Engineer: The target is asparagine synthase from Bifidobacterium, possibly a single domain of it: MQTDDTMANTSLKDQISLYPKEGGAIVFVNDTGEYLQINEIGRIILDGLMHGKTVEDCTNEIAEEYRADRQIIVRDTERFLADMGKHVRL

The starting nanobody is: QWQLVESGGGLVQAGGSLRLSCTASGFAIGLYNTGWYRQTAGNEREWVAFINVRGKTNYADSVKGRFTISRDNAKNTVYLQMNSLKPEDTAVYYCATTGFLSPNSLSWGQGTPVTVSS

Backbone model:
Amino acid sequence: MQTDDTMANTSLKDQISLYPKEGGAIVFVNDTGEYLQINEIGRIILDGLMHGKTVEDCTNEIAEEYRADRQIIVRDTERFLADMGKHVRL
Amino acid sequence: QWQLVESGGGLVQAGGSLRLSCTASGFAIGLYNTGWYRQTAGNEREWVAFINVRGKTNYADSVKGRFTISRDNAKNTVYLQMNSLKPEDTAVYYCATTGFLSPNSLSWGQGTPVTVSS
């Protein structure tokens, strides 16, 4: 049995596999067998969350790298996570 | 509201140049893959050029060497520089983006007409 101490990060890690591809990644959802395509920003977010970063960590890094309005990035990220939440527990 | 607005179309003589703009409001265009498409009357929209989030570009064979897609994230705008224009380039030009989460859902602008006279 896995420990519950890392449940949030381990839970996502246990739910999906990421396969990098040109322009983003393929997400395999372990429980359903679904394949989802995500762009590079979606990959950065999911990879970050799988490795213990917070949503805020991910959005800050995206804002710096892409020199984009932070409020817009936060809103777009929240929309993405809501859509991902239809497939995985976040 | 999420909107894309194309501009920069017009009438130009063959051999001339135009620069089209695709400006986003309500979202950060640099976080999305963006393409230019064109449509003549009675035909399906034809893909023209594409720029991904990392800035990699691709072009249709019919425009390679003449058209350049680029992006300015500070202005929230994607451009299509069109050089050496031909009458065959006459069309309504559209930009479209894809979302973070696939698949091929596109958000479209209203289009900007381009006419190239001989």

How does it sit?

Analyst: In CDR3, Phe100 and Ser102 pair backbones with target strand residues Asn39 and Gln37, while Phe100 and Leu101 lie against a hydrophobic patch around target Phe80. CDR1 hydrogen-bonds to target Asn39, Arg75 and Asp76, and CDR2 meets target Glu22, Glu40, Ile41 and Tyr66. Numbering is sequential along each chain. All structures and binding effects here are computed, not measured.

Engineer: Binder Asn33 grazes target Gly23 and Asn39. Does the N33D mutant bind more tightly or more loosely?

Analyst: Much more tightly, by prediction, so it becomes the parent sequence, on which further changes build. Asp33 keeps those faint contacts, and binder Trp2 gains target Arg75. That hardly explains so large a gain.

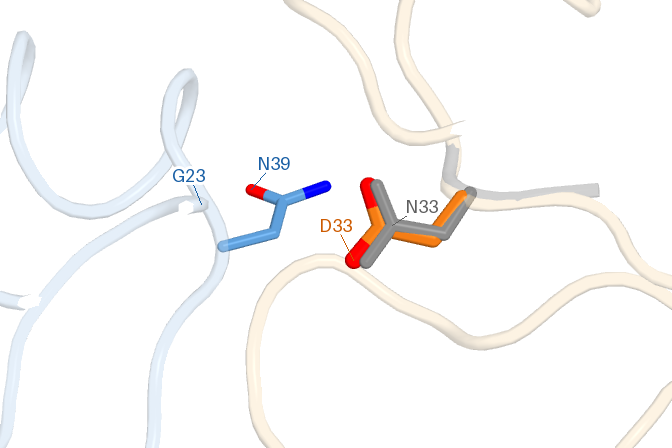
N33D beside target Gly23 and Asn39, with the old side chain gray, the new one orange and target residues blue. Dashes in these pictures mark polar contacts in a single prediction; the text follows the consensus of the predictions, so the two can differ.

Engineer: Binder Phe27 brushes target Ile72, Arg75 and Asp76. Say whether F27Q raises binding.

Analyst: It does in the model, and the change is kept. Gln27 still brushes Ile72 and Arg75, while binder Trp2 leaves Arg75 and Asp76. A polar residue may suit this spot better than a poorly packed ring.

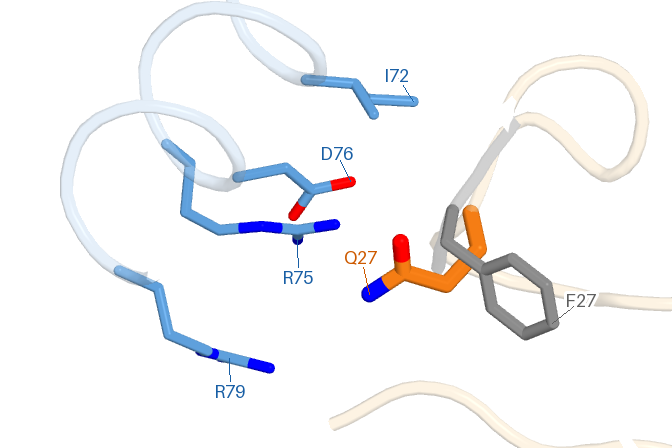
F27Q near target Ile72, Arg75, Asp76 and Arg79.

Engineer: Binder Arg54 forms a salt bridge with target Glu40, close to target Arg43. What does R54K do to the strength of the complex?

Analyst: Nothing notable is predicted, so the parent sequence stays. Lysine keeps the bridge without crowding Arg43, suggesting that either positive residue serves.

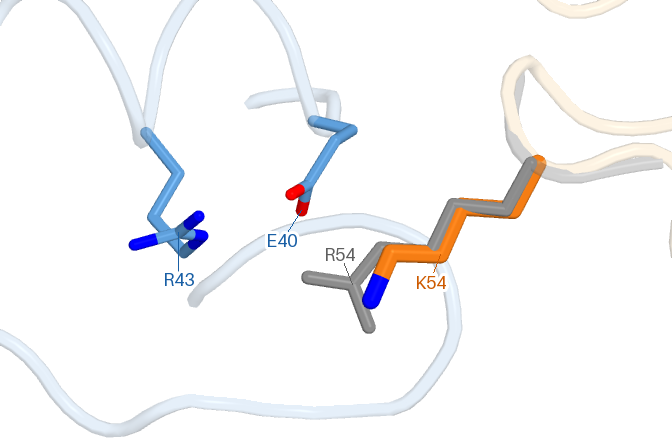
R54K beside target Glu40 and Arg43.

Engineer: Binder Val53 rests on target Glu40, Ile41 and Tyr66, next to that bridge. Is V53H with R54Y likely to strengthen binding?

Analyst: No, it probably weakens it greatly. The mutant has no reliable modelled pose, so contacts cannot explain the loss, and neither change can be singled out.

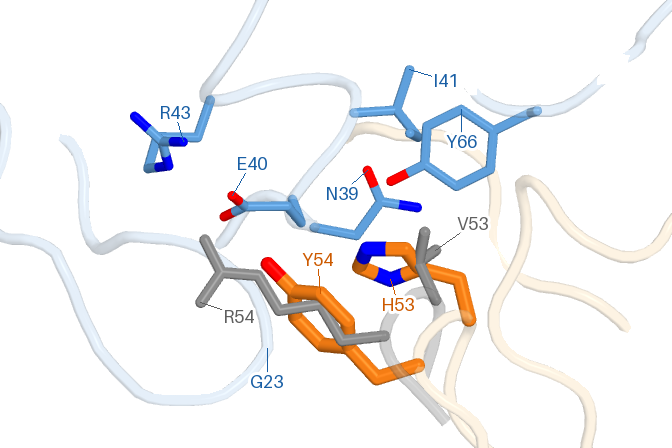
V53H and R54Y with target Glu40, Ile41, Arg43 and Tyr66.

Engineer: Binder Leu101 nestles among target Ile38, Phe80, Asp83 and Met84. Is L101F tighter or looser than the parent sequence?

Analyst: Far looser, the prediction says. The ring keeps those partners and adds target Leu36, and binder Ala28 settles against target Ala68. Added contact need not mean better fit, and the ring may be the wrong shape here.

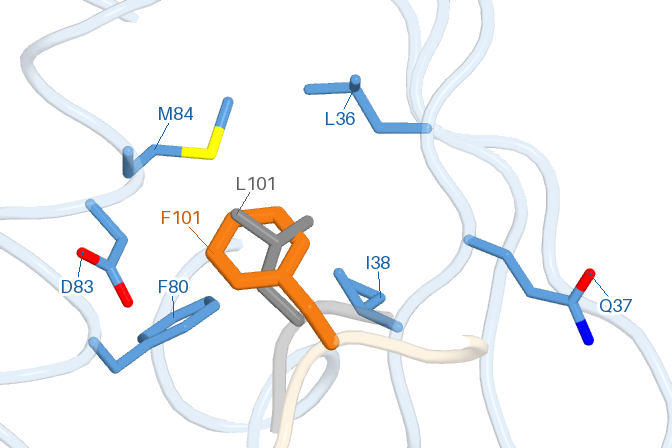
L101F among target Leu36, Ile38, Phe80, Asp83 and Met84.

Engineer: Binder Gln27 skims target Ile72 and Arg75, and binder Gly99 skims target Asn39. Does Q27F with G99I raise binding?

Analyst: It doesn't; predicted binding drops sharply, and no dependable pose emerges. Q27F undoes an earlier gain, and isoleucine may crowd the loop, but their shares are unknown.

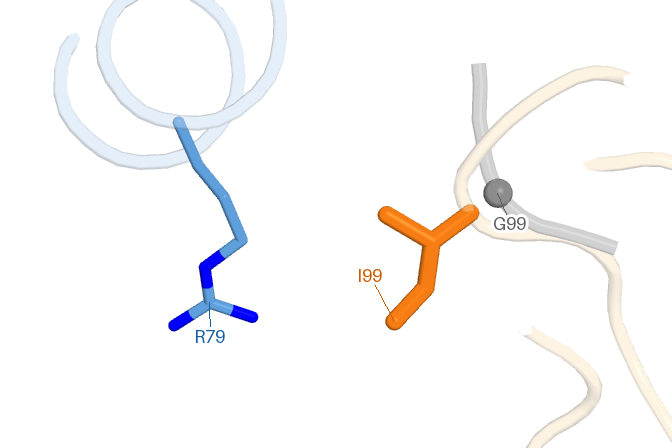
G99I laid onto the parent sequence's pose, with target Arg79.

Engineer: Binder Phe100 contacts target Asn39, Ile41, Ile45, Ile73, Asp76 and Phe80. What does F100Y do to the complex?

Analyst: It weakens the modelled complex greatly. Tyrosine keeps the backbone bond but loses Ile73, and binder Leu31 loses target Ala68. The added hydroxyl probably fits badly in this largely hydrophobic pocket.

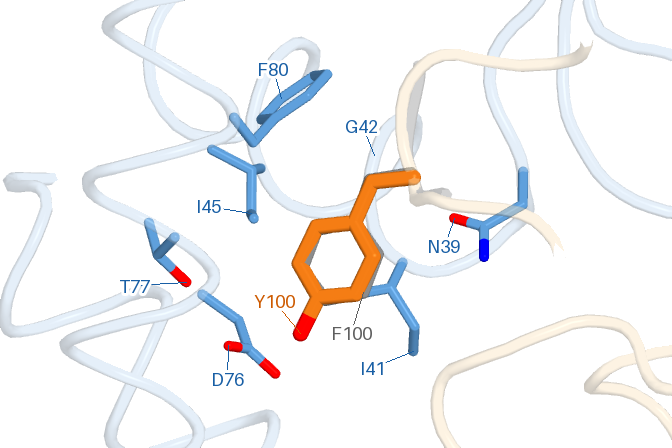
F100Y among target Asn39, Ile41, Ile45, Asp76 and Phe80.

Engineer: Is R54E, replacing the binder arginine paired with target Glu40, likely to strengthen binding?

Analyst: No, a large loss is expected. Glu54 still touches Glu40, but the salt bridge gives way to neighbouring negative charges, which probably repel.

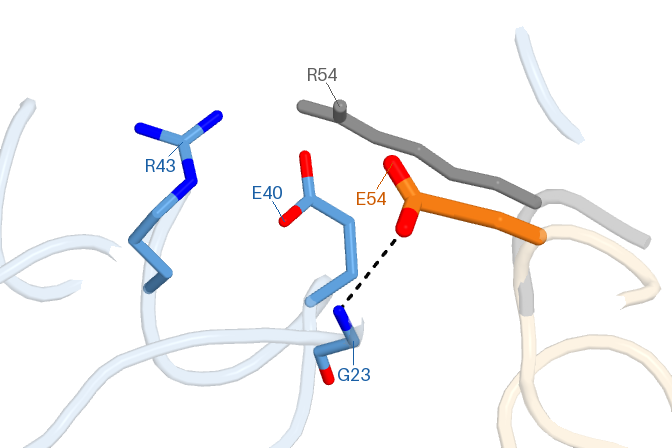
R54E near target Gly23, Glu40 and Arg43.

Engineer: Does L101Q, replacing the binder leucine on the hydrophobic patch, bind more tightly or more loosely?

Analyst: More loosely, as computed. Gln101 retains target Ile38 and Phe80 but loses Asp83 and Met84, and binder Phe100 loses target Ile73. A polar amide seems a poor match for this surface.

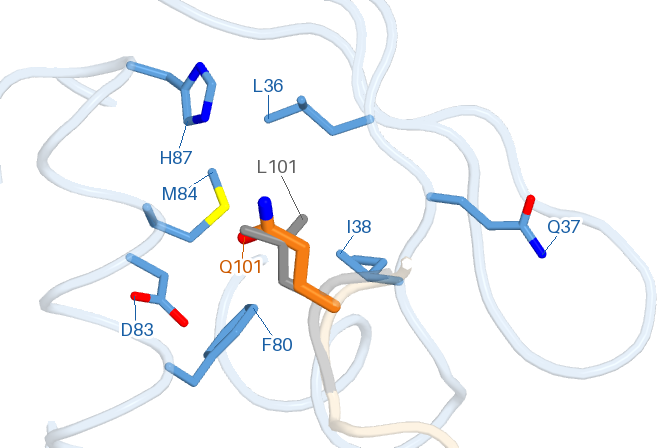
L101Q with target Ile38, Phe80, Asp83 and Met84.

Engineer: Binder Tyr32 hydrogen-bonds to target Asp76, while binder Gly99 just reaches target Asn39. Say whether Y32F with G99L raises binding.

Analyst: It doesn't; computed binding falls steeply. Phe32 touches Asp76 without the hydrogen bond, and Leu99 only grazes Asn39. Binder Phe100 loses target Ile45 and Ile73, though new hydrogen bonds form elsewhere. The missing hydroxyl, a disturbed CDR3 or both could be responsible.

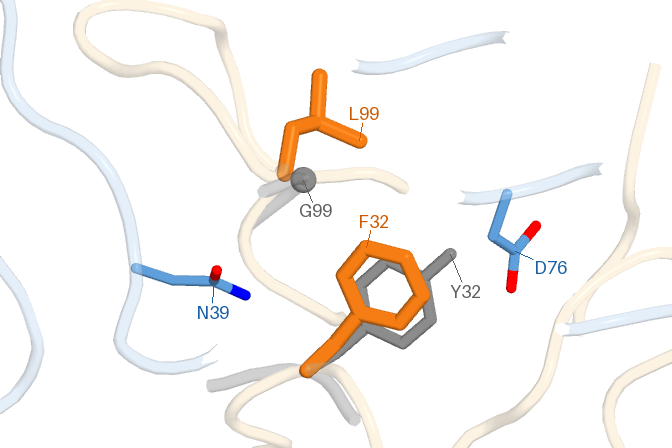
Y32F and G99L with target Asn39 and Asp76.

Engineer: Binder Asn52 lies against target Gly23. What does N52Q do together with Y32V, which replaces the tyrosine bonded to target Asp76?

Analyst: The pair weakens predicted binding. Val32 loses that bond and only skims target Asn39, Gln52 scarcely meets target Glu22 and Gly23, and binder Phe100 loses target Ile73. Either loosened site may contribute.

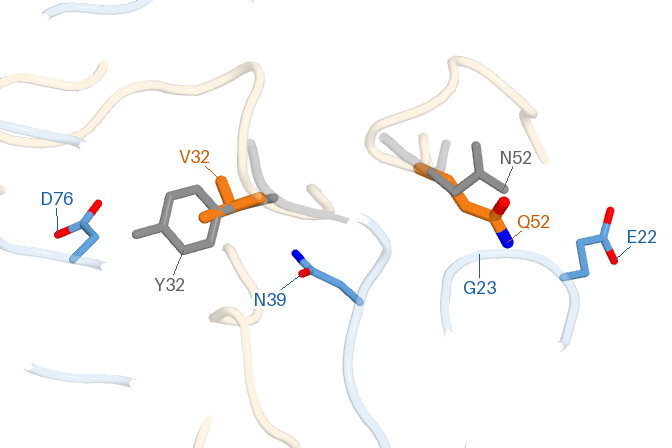
Y32V and N52Q with target Glu22, Gly23, Asn39 and Asp76.

Engineer: Binder Leu101 spans from target Ile38 to Met84. Is L101V likely to strengthen binding?

Analyst: No, it is expected to weaken it. Valine holds target Ile38 and Phe80 but misses Asp83 and Met84, and binder Phe100 again loses target Ile73. Although hydrophobic, valine appears too short.

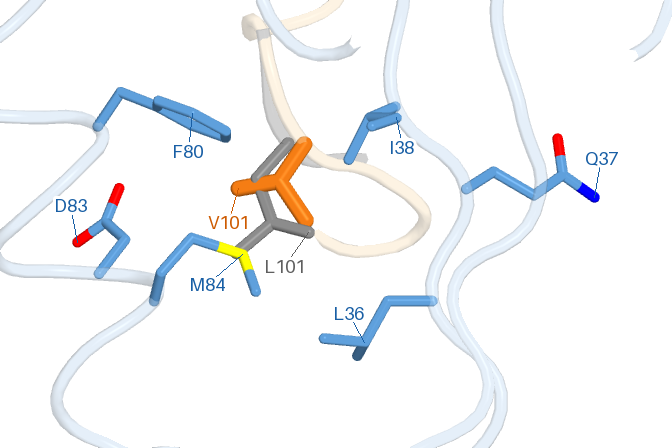
L101V with target Ile38, Phe80, Asp83 and Met84.

Engineer: Binder Ser102 touches target Gln37 and pairs with its backbone. Is S102I tighter or looser?

Analyst: Neither; it is predicted to bind about as well, and is not kept. Isoleucine preserves the pairing and adds contact with target Ile38 and Asn39, suggesting that the backbone matters more here than the side chain.

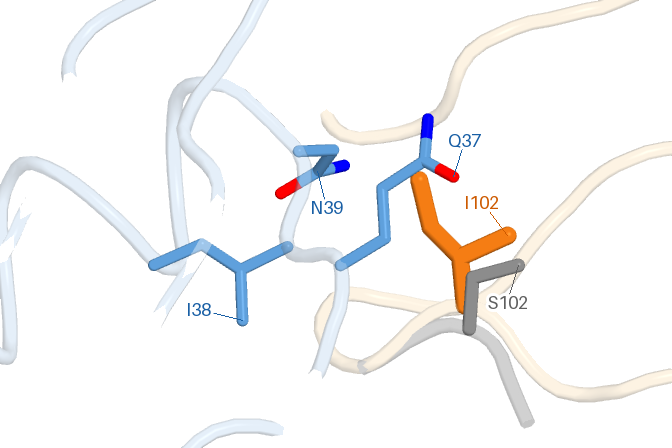
S102I along target Gln37, Ile38 and Asn39.

Engineer: Binder Lys56 makes a salt bridge with target Glu22. Does K56N raise binding?

Analyst: It doesn't; modelled binding is flat, so lysine stays. Asparagine touches Glu22 without the bridge, which therefore seems to contribute little.

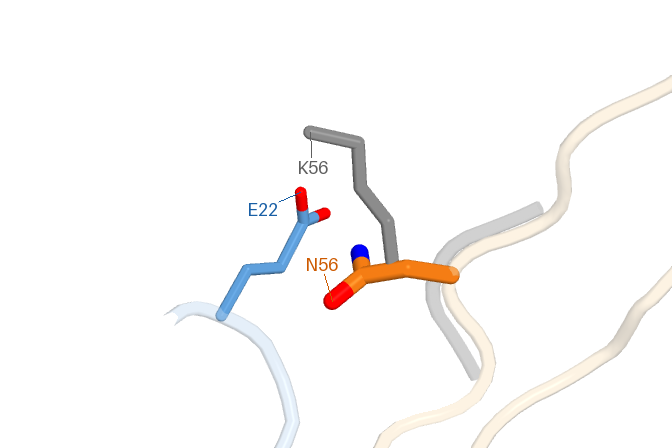
K56N beside target Glu22.

Engineer: What does L101D do, given that the binder leucine lies against target Phe80 and Asp83?

Analyst: It severely weakens the predicted complex. Asp101 packs only against Phe80 and brings a negative charge near Asp83, while binder Ser102 loses its backbone bond to target Gln37. Repulsion and lost packing probably combine.

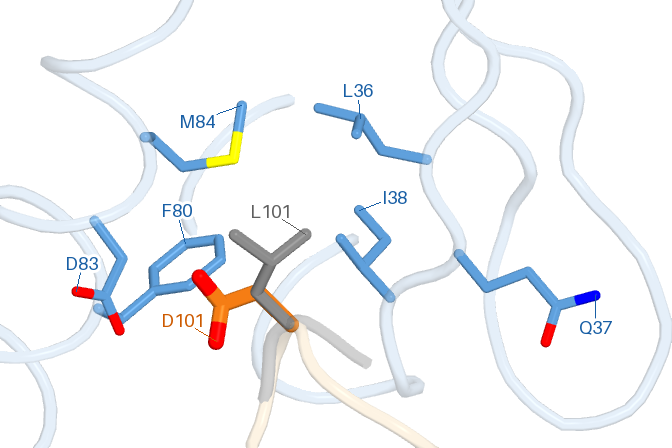
L101D with target Gln37, Phe80, Asp83 and Met84.

Engineer: Binder Gly99 has only glancing contact with target Asn39. Is G99H likely to strengthen binding?

Analyst: No, the model expects weaker binding. Histidine merely brushes target Asn39 and Arg79, and binder Phe100 loses its packing against Asn39. Glycine may allow the loop shape that seats its neighbour.

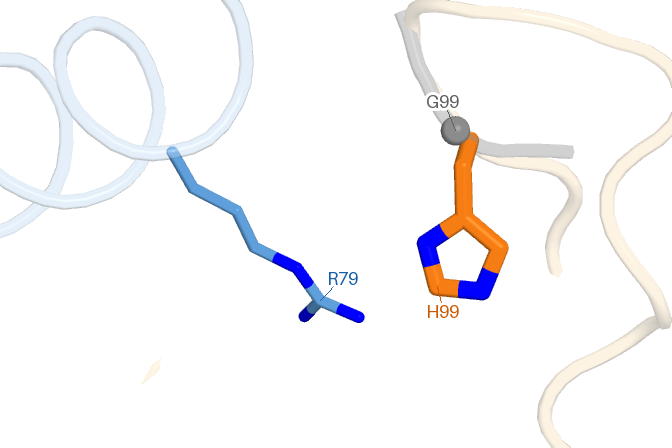
G99H near target Arg79.

Engineer: Binder Ala28 hardly reaches target Ala68 and Ile72, and binder Arg54 bridges to target Glu40. Does A28I with R54K bind more tightly or more loosely?

Analyst: More tightly, by prediction, and both changes are kept. Ile28 packs against target Ala68, Asp69 and Ile72, while binder Leu31 gives up Ala68. Lys54 touches Glu40 without a salt bridge. Since R54K alone is neutral, the fuller packing of isoleucine is the likelier cause.

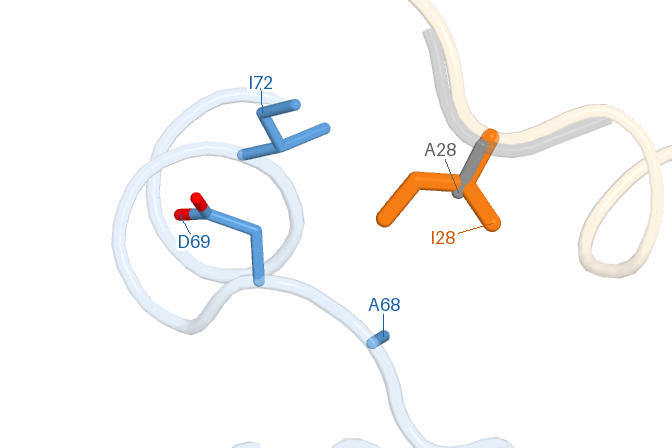
A28I with target Ala68, Asp69 and Ile72.

Engineer: Which design comes out best?

Analyst: The mutant carrying F27Q, A28I, N33D and R54K, which has a confident pose and is predicted to bind far better than the start: QWQLVESGGGLVQAGGSLRLSCTASGQIIGLYDTGWYRQTAGNEREWVAFINVKGKTNYADSVKGRFTISRDNAKNTVYLQMNSLKPEDTAVYYCATTGFLSPNSLSWGQGTPVTVSS

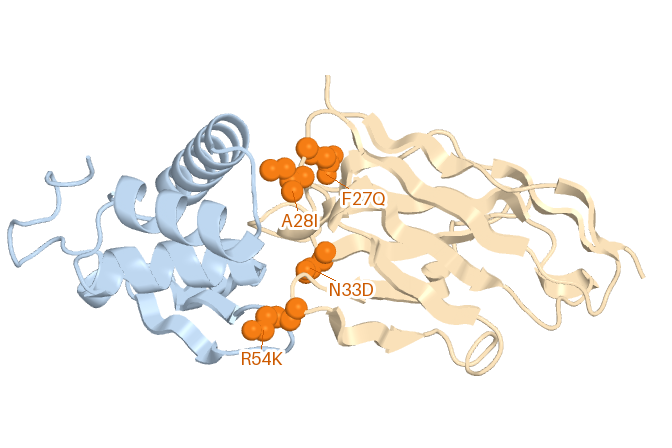
The whole final complex, with the target pale blue, the binder pale orange and side chains that differ from the start as orange spheres.

Engineer: What does this target want from a binder?

Analyst: The predictions favor a closely fitted hydrophobic centre of binder Phe100 and Leu101 around target Phe80, preceded by Gly99 and held by backbone pairing to target Gln37 and Asn39. In CDR1 they favor Gln27, Asp33 and probably the larger hydrophobic Ile28. Binder Tyr32, bonded to target Asp76, and binder Val53 look worth keeping, though neither is changed alone. Binder position 54 suits a positive residue facing target Glu40, while positions 56 and 102 show some tolerance.

They disfavor acidic residues facing target Glu40 or Asp83, bulk at binder position 99, a hydroxyl on the ring at 100, and shorter, polar or aromatic replacements for the leucine at 101.